The target is a hemerythrin HHE cation binding protein from Youngiibacter, or possibly one domain of it: MLASMDLRNEHDGILHGLRILDEISVTLQSGLNADRKDIEDLVWFFGMFTEKCHHGKEEGLYFPAIRRHAGGGAELTDELLKEHAEGKNLLARIKKHSGSPELFKIAEAYSVLLRKHIRKENEELFPMGDALIPKEEQAELLEAFGNFEDEVMGEGTHEKLHLLLKELERKYVHRNIHVL

The starting binder is a nanobody: QVQLQESGGGLVQAGGSLTLSCAVSGLTSSTYLMGWFRQAPGKEREFVAAIRWSRGKTYYTDSVKGRFTISRDNAKNTVFLQMNSLKPEDTAVYYCAASTSVSLSSLYWGSGNNYWGQGTQVTVSS

Backbone model:
Amino acid sequence: MLASMDLRNEHDGILHGLRILDEISVTLQSGLNADRKDIEDLVWFFGMFTEKCHHGKEEGLYFPAIRRHAGGGAELTDELLKEHAEGKNLLARIKKHSGSPELFKIAEAYSVLLRKHIRKENEELFPMGDALIPKEEQAELLEAFGNFEDEVMGEGTHEKLHLLLKELERKYVHRNIHVL
Amino acid sequence: QVQLQESGGGLVQAGGSLTLSCAVSGLTSSTYLMGWFRQAPGKEREFVAAIRWSRGKTYYTDSVKGRFTISRDNAKNTVFLQMNSLKPEDTAVYYCAASTSVSLSSLYWGSGNNYWGQGTQVTVSS
């Protein structure tokens, strides 16, 4: 199996969180209020799932493998590392301004950055790694991802984050599925 | 085509035991994660237990530790959940799940790589 498949699955989780953040941003832009605790809880999701787990796997394990095996890998991974740092800064600003109605501008910037970042990884980085990282190293990366995730996330965190996103989605993501 | 089939559900008195099984067909990779989720009426689906196929590492939610044991049969691509000391709170529909990745995050959020069974009812009476 390819190591990138684990990272792609985590992108689905991040995109779920970004969908919620986008709806909160729309709510605030419309002059309505959003619960400050919900914003702070969503910041906790991005800090734990995106920054500590997902980016930790990339920075500590996947990017080094790309750099060892792909000629263009150093330039691409350096660019992606800068985007990780920018995202971290934007997330900290969302937390600091979680009670401000102007928060939506910072949240929009974060969502745009991360969506473009994910697209670049899915469309450029992962195909490069899939083609160039040896098969045996792909299996080793997958095992290392699992071990790293176990250490960083700890027991019960996945469940808490998943239930959090389901609750926030129910509260802020208005779907037209049952409105007729 | 990947298919998951649960069996072994039923009605049991509190303090009793039950074994669930999940047979997997259509998977060709030895690198995957299998597990069990459950959903009680009116509640969100919650994680119960998982096992990494390649090395047999196991994961349990706190409420089932020491009571439930997940295991596998390597020859038959089958996962078992031995449930001991059952409580009324364990009453739920139990779903088998499989992921083509080894991380627990893939079971929770993998949109294209996760497979689910139809579920089997477990009812624990007082």

The site is mostly helical. The binder's CDR2 loop faces the target's acidic Glu143 and Asp150, while CDR3 reaches from Asp6 and Asn9 across Phe49 to His158 and His162. Numbering is sequential along each chain, with no antibody scheme.

All structures and outcomes here are computed predictions, untested by experiment. Each step swaps binder residues in the best design so far, called the reference.

## Step 1: Tyr32Lys/Gly112Lys

Neither Tyr32 in CDR1 nor Gly112 in CDR3 has a steady target contact. By the model's reckoning, this variant binds more strongly and becomes the reference. The lysines make no lasting contacts either. Added positive charge may suit the acidic site, but neither swap can be credited alone.

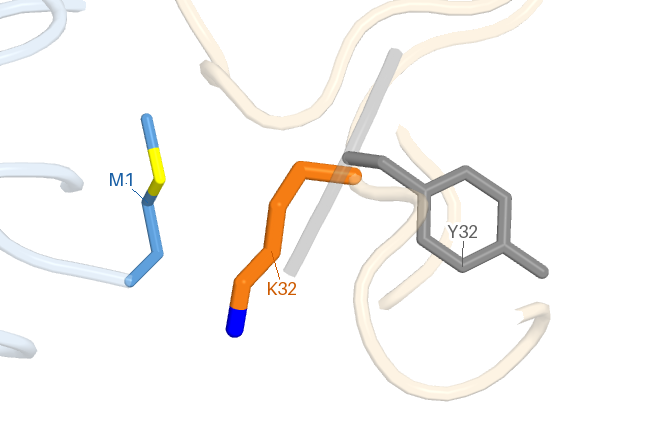
Tyr32Lys near target Met1, with the old side chain gray, the new one orange and target residues blue. Here and below, any dashes link polar atoms that lie close in one sampled model; the text goes by what most predictions agree on, which may be fewer bonds.

## Step 2: Tyr108Phe

In CDR3, Tyr108 rests against the target's His158, Glu159 and His162 and hydrogen-bonds to Glu159. Predicted association is essentially unchanged, so the reference stays. Phenylalanine keeps the packing without that bond, suggesting the hydroxyl is dispensable.

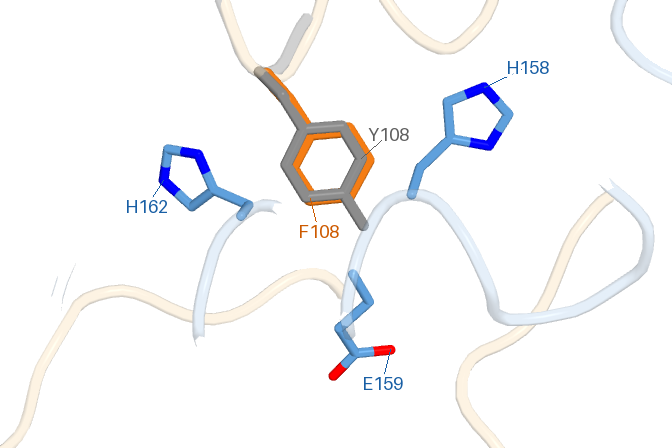
Tyr108Phe with target His158, Glu159 and His162.

## Step 3: Leu104Ile/Lys112Gly

CDR3's Leu104 touches target His158, and its backbone hydrogen-bonds to target Glu149; Lys112 has no steady partner. The pair makes the modelled binder much less sticky. Isoleucine still meets His158 but loses the backbone bond, perhaps through its branched shape. Removing the lysine could also contribute.

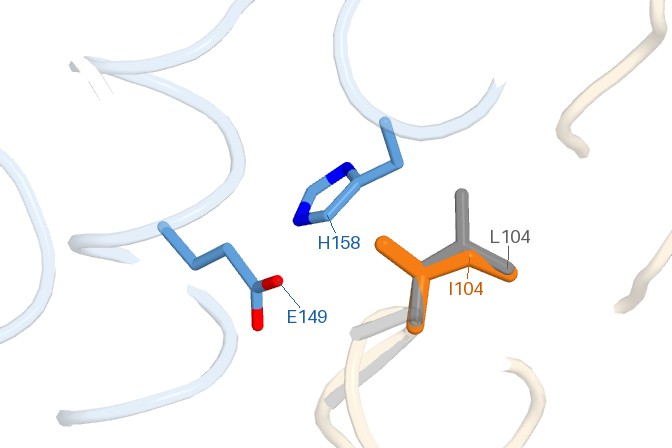
Leu104Ile with target Glu149 and His158.

## Step 4: Trp109Thr

CDR3's Trp109 lies against the target's Gly13, Phe49 and His162. Predicted affinity falls sharply. Threonine holds no steady contact and is probably too small to cover this largely nonpolar patch.

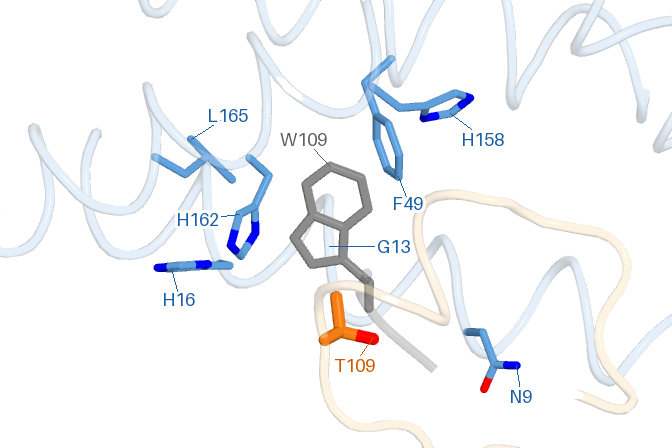
Trp109Thr with target residues including Gly13, Phe49 and His162.

## Step 5: Tyr108His

Tyr108 again starts against the target's His158, Glu159 and His162. The model makes this variant a far weaker binder. Histidine keeps both target histidines but loses Glu159 entirely. Since phenylalanine was tolerated, a larger, less polar ring seems to matter.

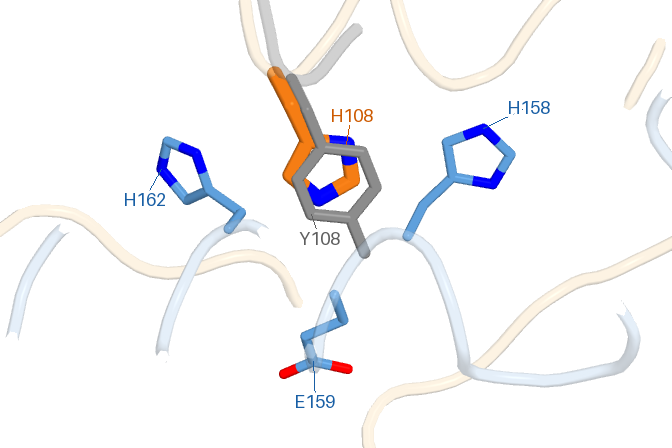
Tyr108His with target His158, Glu159 and His162.

## Step 6: Ser106Gly

CDR3's Ser106 hydrogen-bonds to the target's Asp6 and Asn9. Relative to the reference, the swap weakens predicted association. Glycine only grazes Asn9; losing the hydroxyl and loosening the loop are both plausible costs.

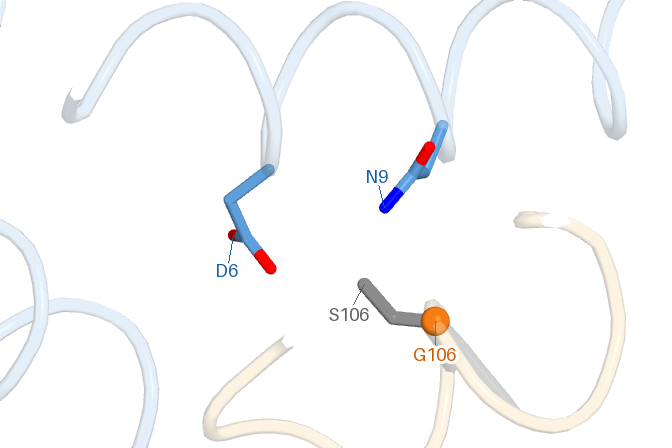
Ser106Gly with target Asp6 and Asn9.

## Step 7: Gly110Ala

Gly110 in CDR3 just brushes target Asn9. The swap leaves the binder less sticky in the model. Alanine now presses against Asn9, but binder Asn113 loses its hydrogen bond there. Even a methyl group may disturb this stretch of loop.

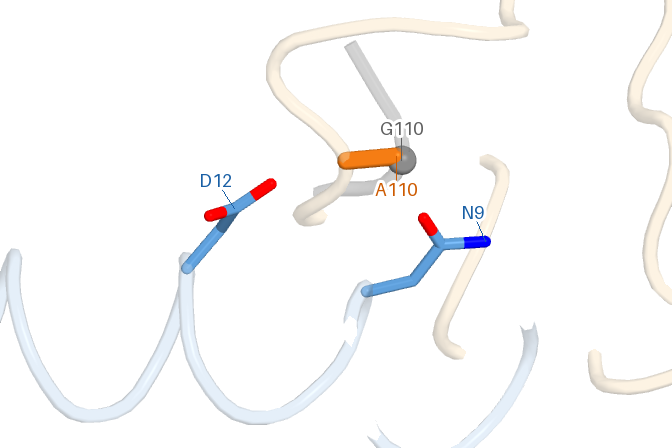
Gly110Ala with target Asn9 and Asp12.

## Step 8: Arg55Lys

CDR2's Arg55 makes only glancing contact with target Glu143. Predicted affinity improves, and Lys55 joins the reference. Lysine keeps the charge and the same faint touch, so the contacts don't explain the gain.

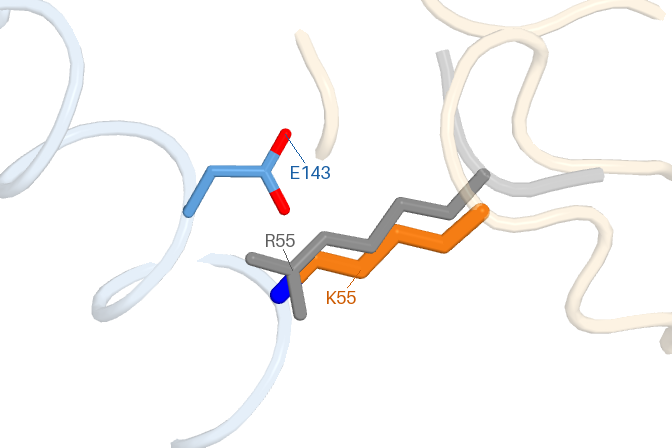
Arg55Lys with target Glu143.

## Step 9: Ser103Pro

CDR3's Ser103 hydrogen-bonds to the target's Asp6, Lys57 and Glu149. The model rates this variant a stronger binder, and it becomes the reference. Proline trades those bonds for packing against the target's Asp6, Phe145, Gly146 and Glu149. Its ring probably fits snugly and may stiffen the loop.

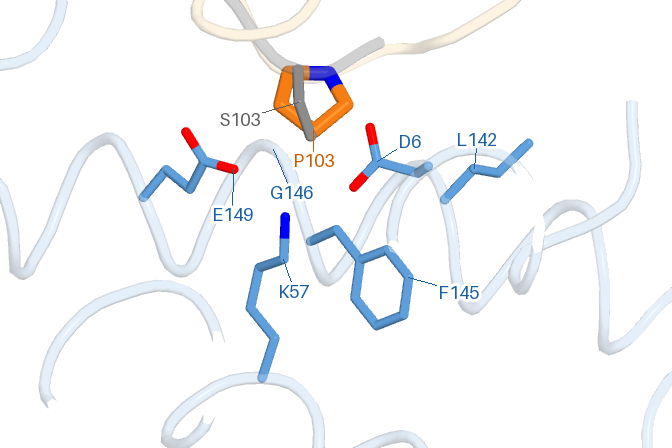
Ser103Pro with target residues including Asp6, Phe145, Gly146 and Glu149.

## Step 10: Tyr59His/Tyr108Arg

CDR2's Tyr59 leans on and hydrogen-bonds to target Asp150, while Tyr108 covers target His158, Glu159 and His162. Together, the swaps greatly weaken computed association. His59 merely skims target Glu155, and Arg108 retains only His162. Either loss could be responsible.

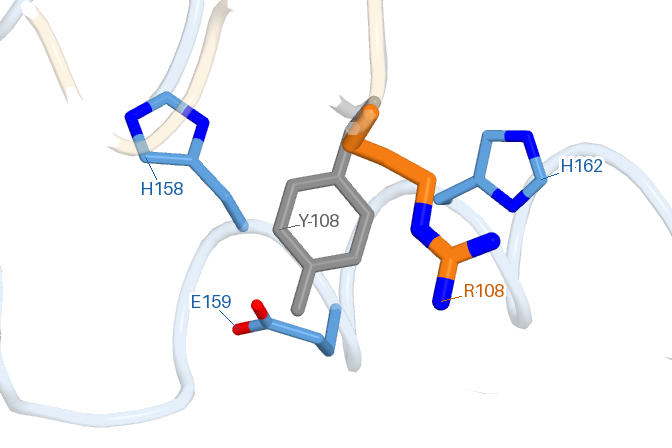
Tyr108Arg with target His158, Glu159 and His162.

## Step 11: Arg52Ser/Pro103Lys

CDR2's Arg52 forms salt bridges with target Glu143 and Asp150 and a hydrogen bond with Asn147. Pro103 sits against target Asp6, Phe145, Gly146 and Glu149. The pair is predicted to be far less sticky.

Ser52 has no steady contact. Lys103 keeps the packing and bridges to target Asp6, Glu10 and Glu149, but approaches the target's like-charged Lys57. The new bridges apparently cannot offset the combined costs.

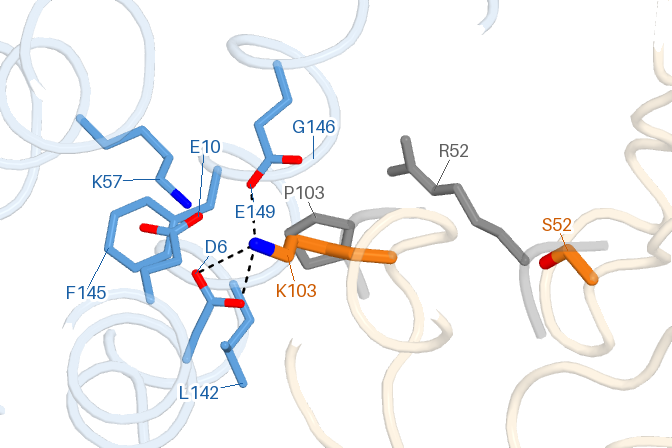
Pro103Lys and Arg52Ser with target residues including Asp6, Glu10, Lys57 and Glu149.

## Step 12: Thr31Ile/Val102Tyr

CDR1's Thr31 has no lasting contact; CDR3's Val102 nestles against target Leu142 and Glu143. Modelled affinity drops steeply. Ile31 stays clear, and Tyr102 keeps valine's partners. Tyrosine may be too bulky, but the contacts identify no culprit.

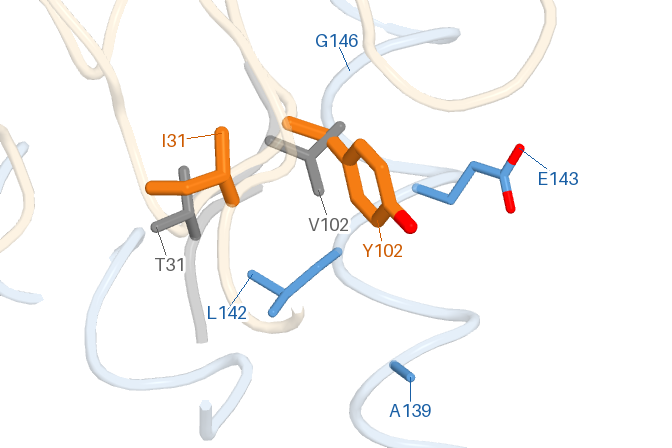
Val102Tyr and Thr31Ile with target Ala139, Leu142, Glu143 and Gly146.

## Step 13: Gly110Glu

Gly110 still only grazes target Asn9. By the model's estimate, this variant binds far more weakly. Glutamate finds no steady partner, and the binder's Tyr108 and Trp109 lose hydrogen bonds to the target. It may distort the loop while adding unwelcome negative charge.

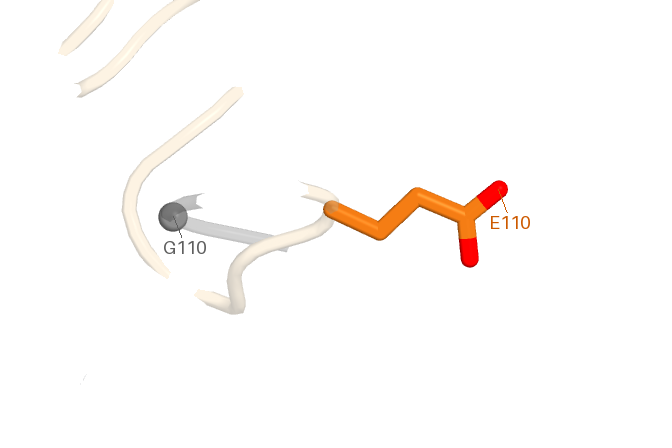
Gly110Glu, with the old binder overlaid on the new pose and no target residue near enough to draw.

## Step 14: Pro103Ser/Asn113Asp

Pro103 contacts target Asp6, Phe145, Gly146 and Glu149, while CDR3's Asn113 touches target Met1 and hydrogen-bonds to Asn9. The pair markedly weakens predicted association. Ser103 keeps only a bond to Asp6; Asp113 holds Asn9 but loses Met1. Undoing step 9 probably explains part of the drop, and the added acid may contribute.

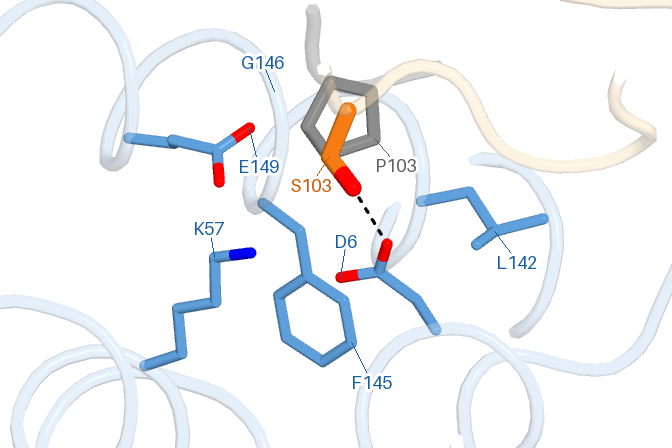
Pro103Ser with target residues including Asp6, Phe145, Gly146 and Glu149.

## Step 15: Gly110Pro

Proline replaces the glycine that skims target Asn9. The modelled binder becomes less sticky. The faint contact remains, but binder Tyr108 loses its hydrogen bond to target Glu159. With alanine and glutamate also faring worse, the loop may need glycine's backbone freedom.

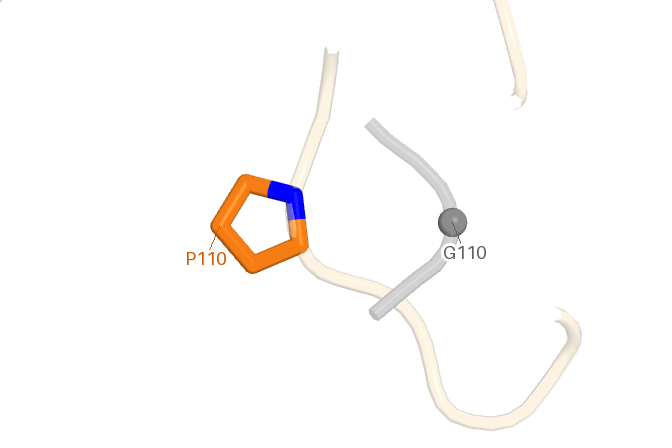
Gly110Pro, with the old binder overlaid on the new pose and no target residue near enough to draw.

## Step 16: Val102Arg

Val102 rests on target Leu142 and Glu143. Predicted affinity is greatly diminished. The model cannot place this variant confidently, so its contacts are unknown. As with tyrosine, a large side chain may fit poorly here.

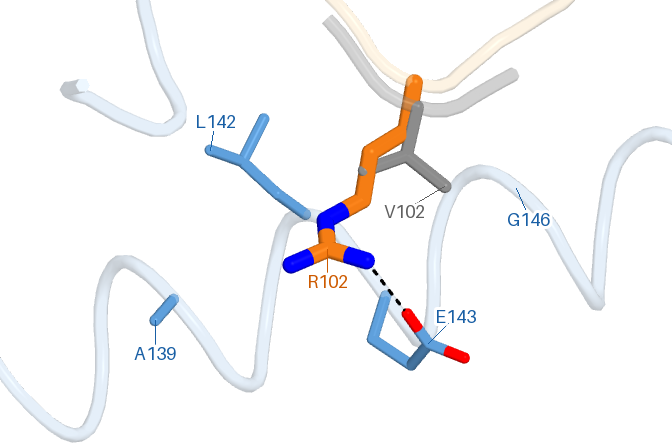
Val102Arg with target Ala139, Leu142, Glu143 and Gly146.

## Step 17: Ser105Trp

CDR3's Ser105 hydrogen-bonds to target Glu149 and touches His158. The model judges this variant a much weaker binder. Tryptophan reaches the target's Phe49, Glu149, Met153, His158 and Leu161, but now bonds to Glu149 through its backbone, and binder Pro103 loses touch with that residue. The extra bulk probably shifts the loop.

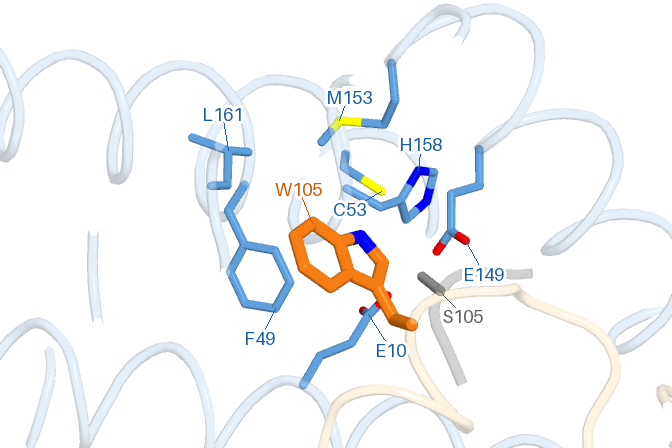
Ser105Trp with target residues including Phe49, Glu149, Met153, His158 and Leu161.

## Step 18: Pro103Arg

Pro103 starts against target Asp6, Phe145, Gly146 and Glu149. Relative to the reference, computed association weakens. Arginine bridges to target Asp6, Glu10 and Glu149, but loses Gly146 and, like lysine, nears target Lys57. Proline's compact fit seems worth more than these salt bridges.

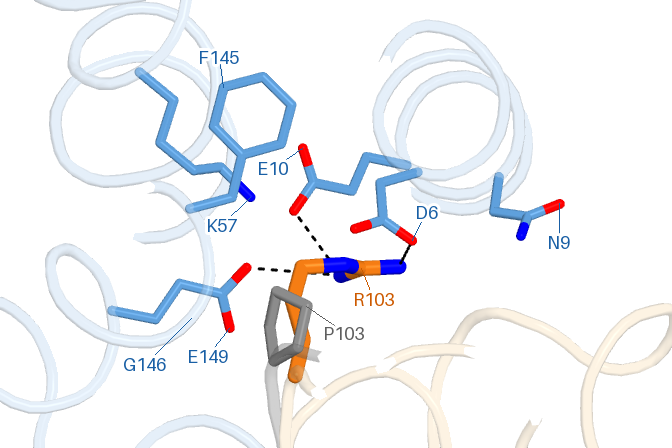
Pro103Arg with target residues including Asp6, Glu10, Lys57 and Glu149.

## What the target wants

The best design comes from step 9 and carries Tyr32Lys/Arg55Lys/Ser103Pro/Gly112Lys: QVQLQESGGGLVQAGGSLTLSCAVSGLTSSTKLMGWFRQAPGKEREFVAAIRWSKGKTYYTDSVKGRFTISRDNAKNTVFLQMNSLKPEDTAVYYCAASTSVPLSSLYWGSKNNYWGQGTQVTVSS

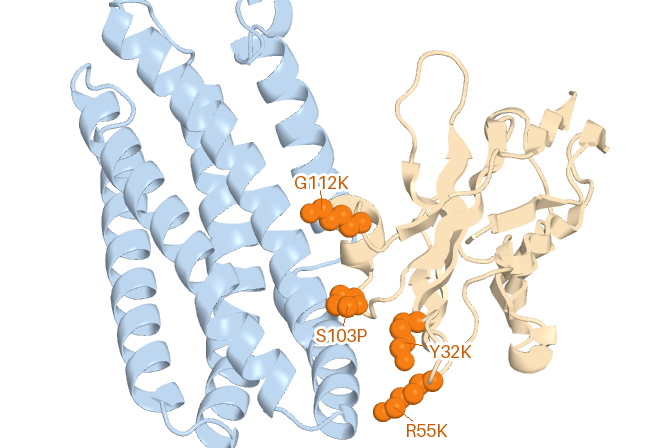
The final complex, with the target pale blue, the binder pale orange and side chains changed from the start as orange spheres.

It is predicted to bind far better than the start, with a confidently modelled interface.

The predictions favor a CDR3 built on shape: proline at 103 against target Phe145 and Gly146, tyrosine or phenylalanine at 108 against His158, Glu159 and His162, and tryptophan at 109 over Gly13 and Phe49. Around these, they favor compact valine at 102, serines at 105 and 106, and glycine at 110.

In CDR2, the binder's Arg52, Lys57 and Tyr59 converge on target Asp150, though none was swapped alone. Lysine is preferred to arginine at 55, and the lysines at 32 and 112 help as a pair.

The predictions argue against shrinking the aromatic anchors, adding bulk at 102 or 105, replacing Gly110, or putting a positive charge at 103 beside the target's Lys57. Extra contacts, even salt bridges, seem to count for little when they compromise the loop's fit.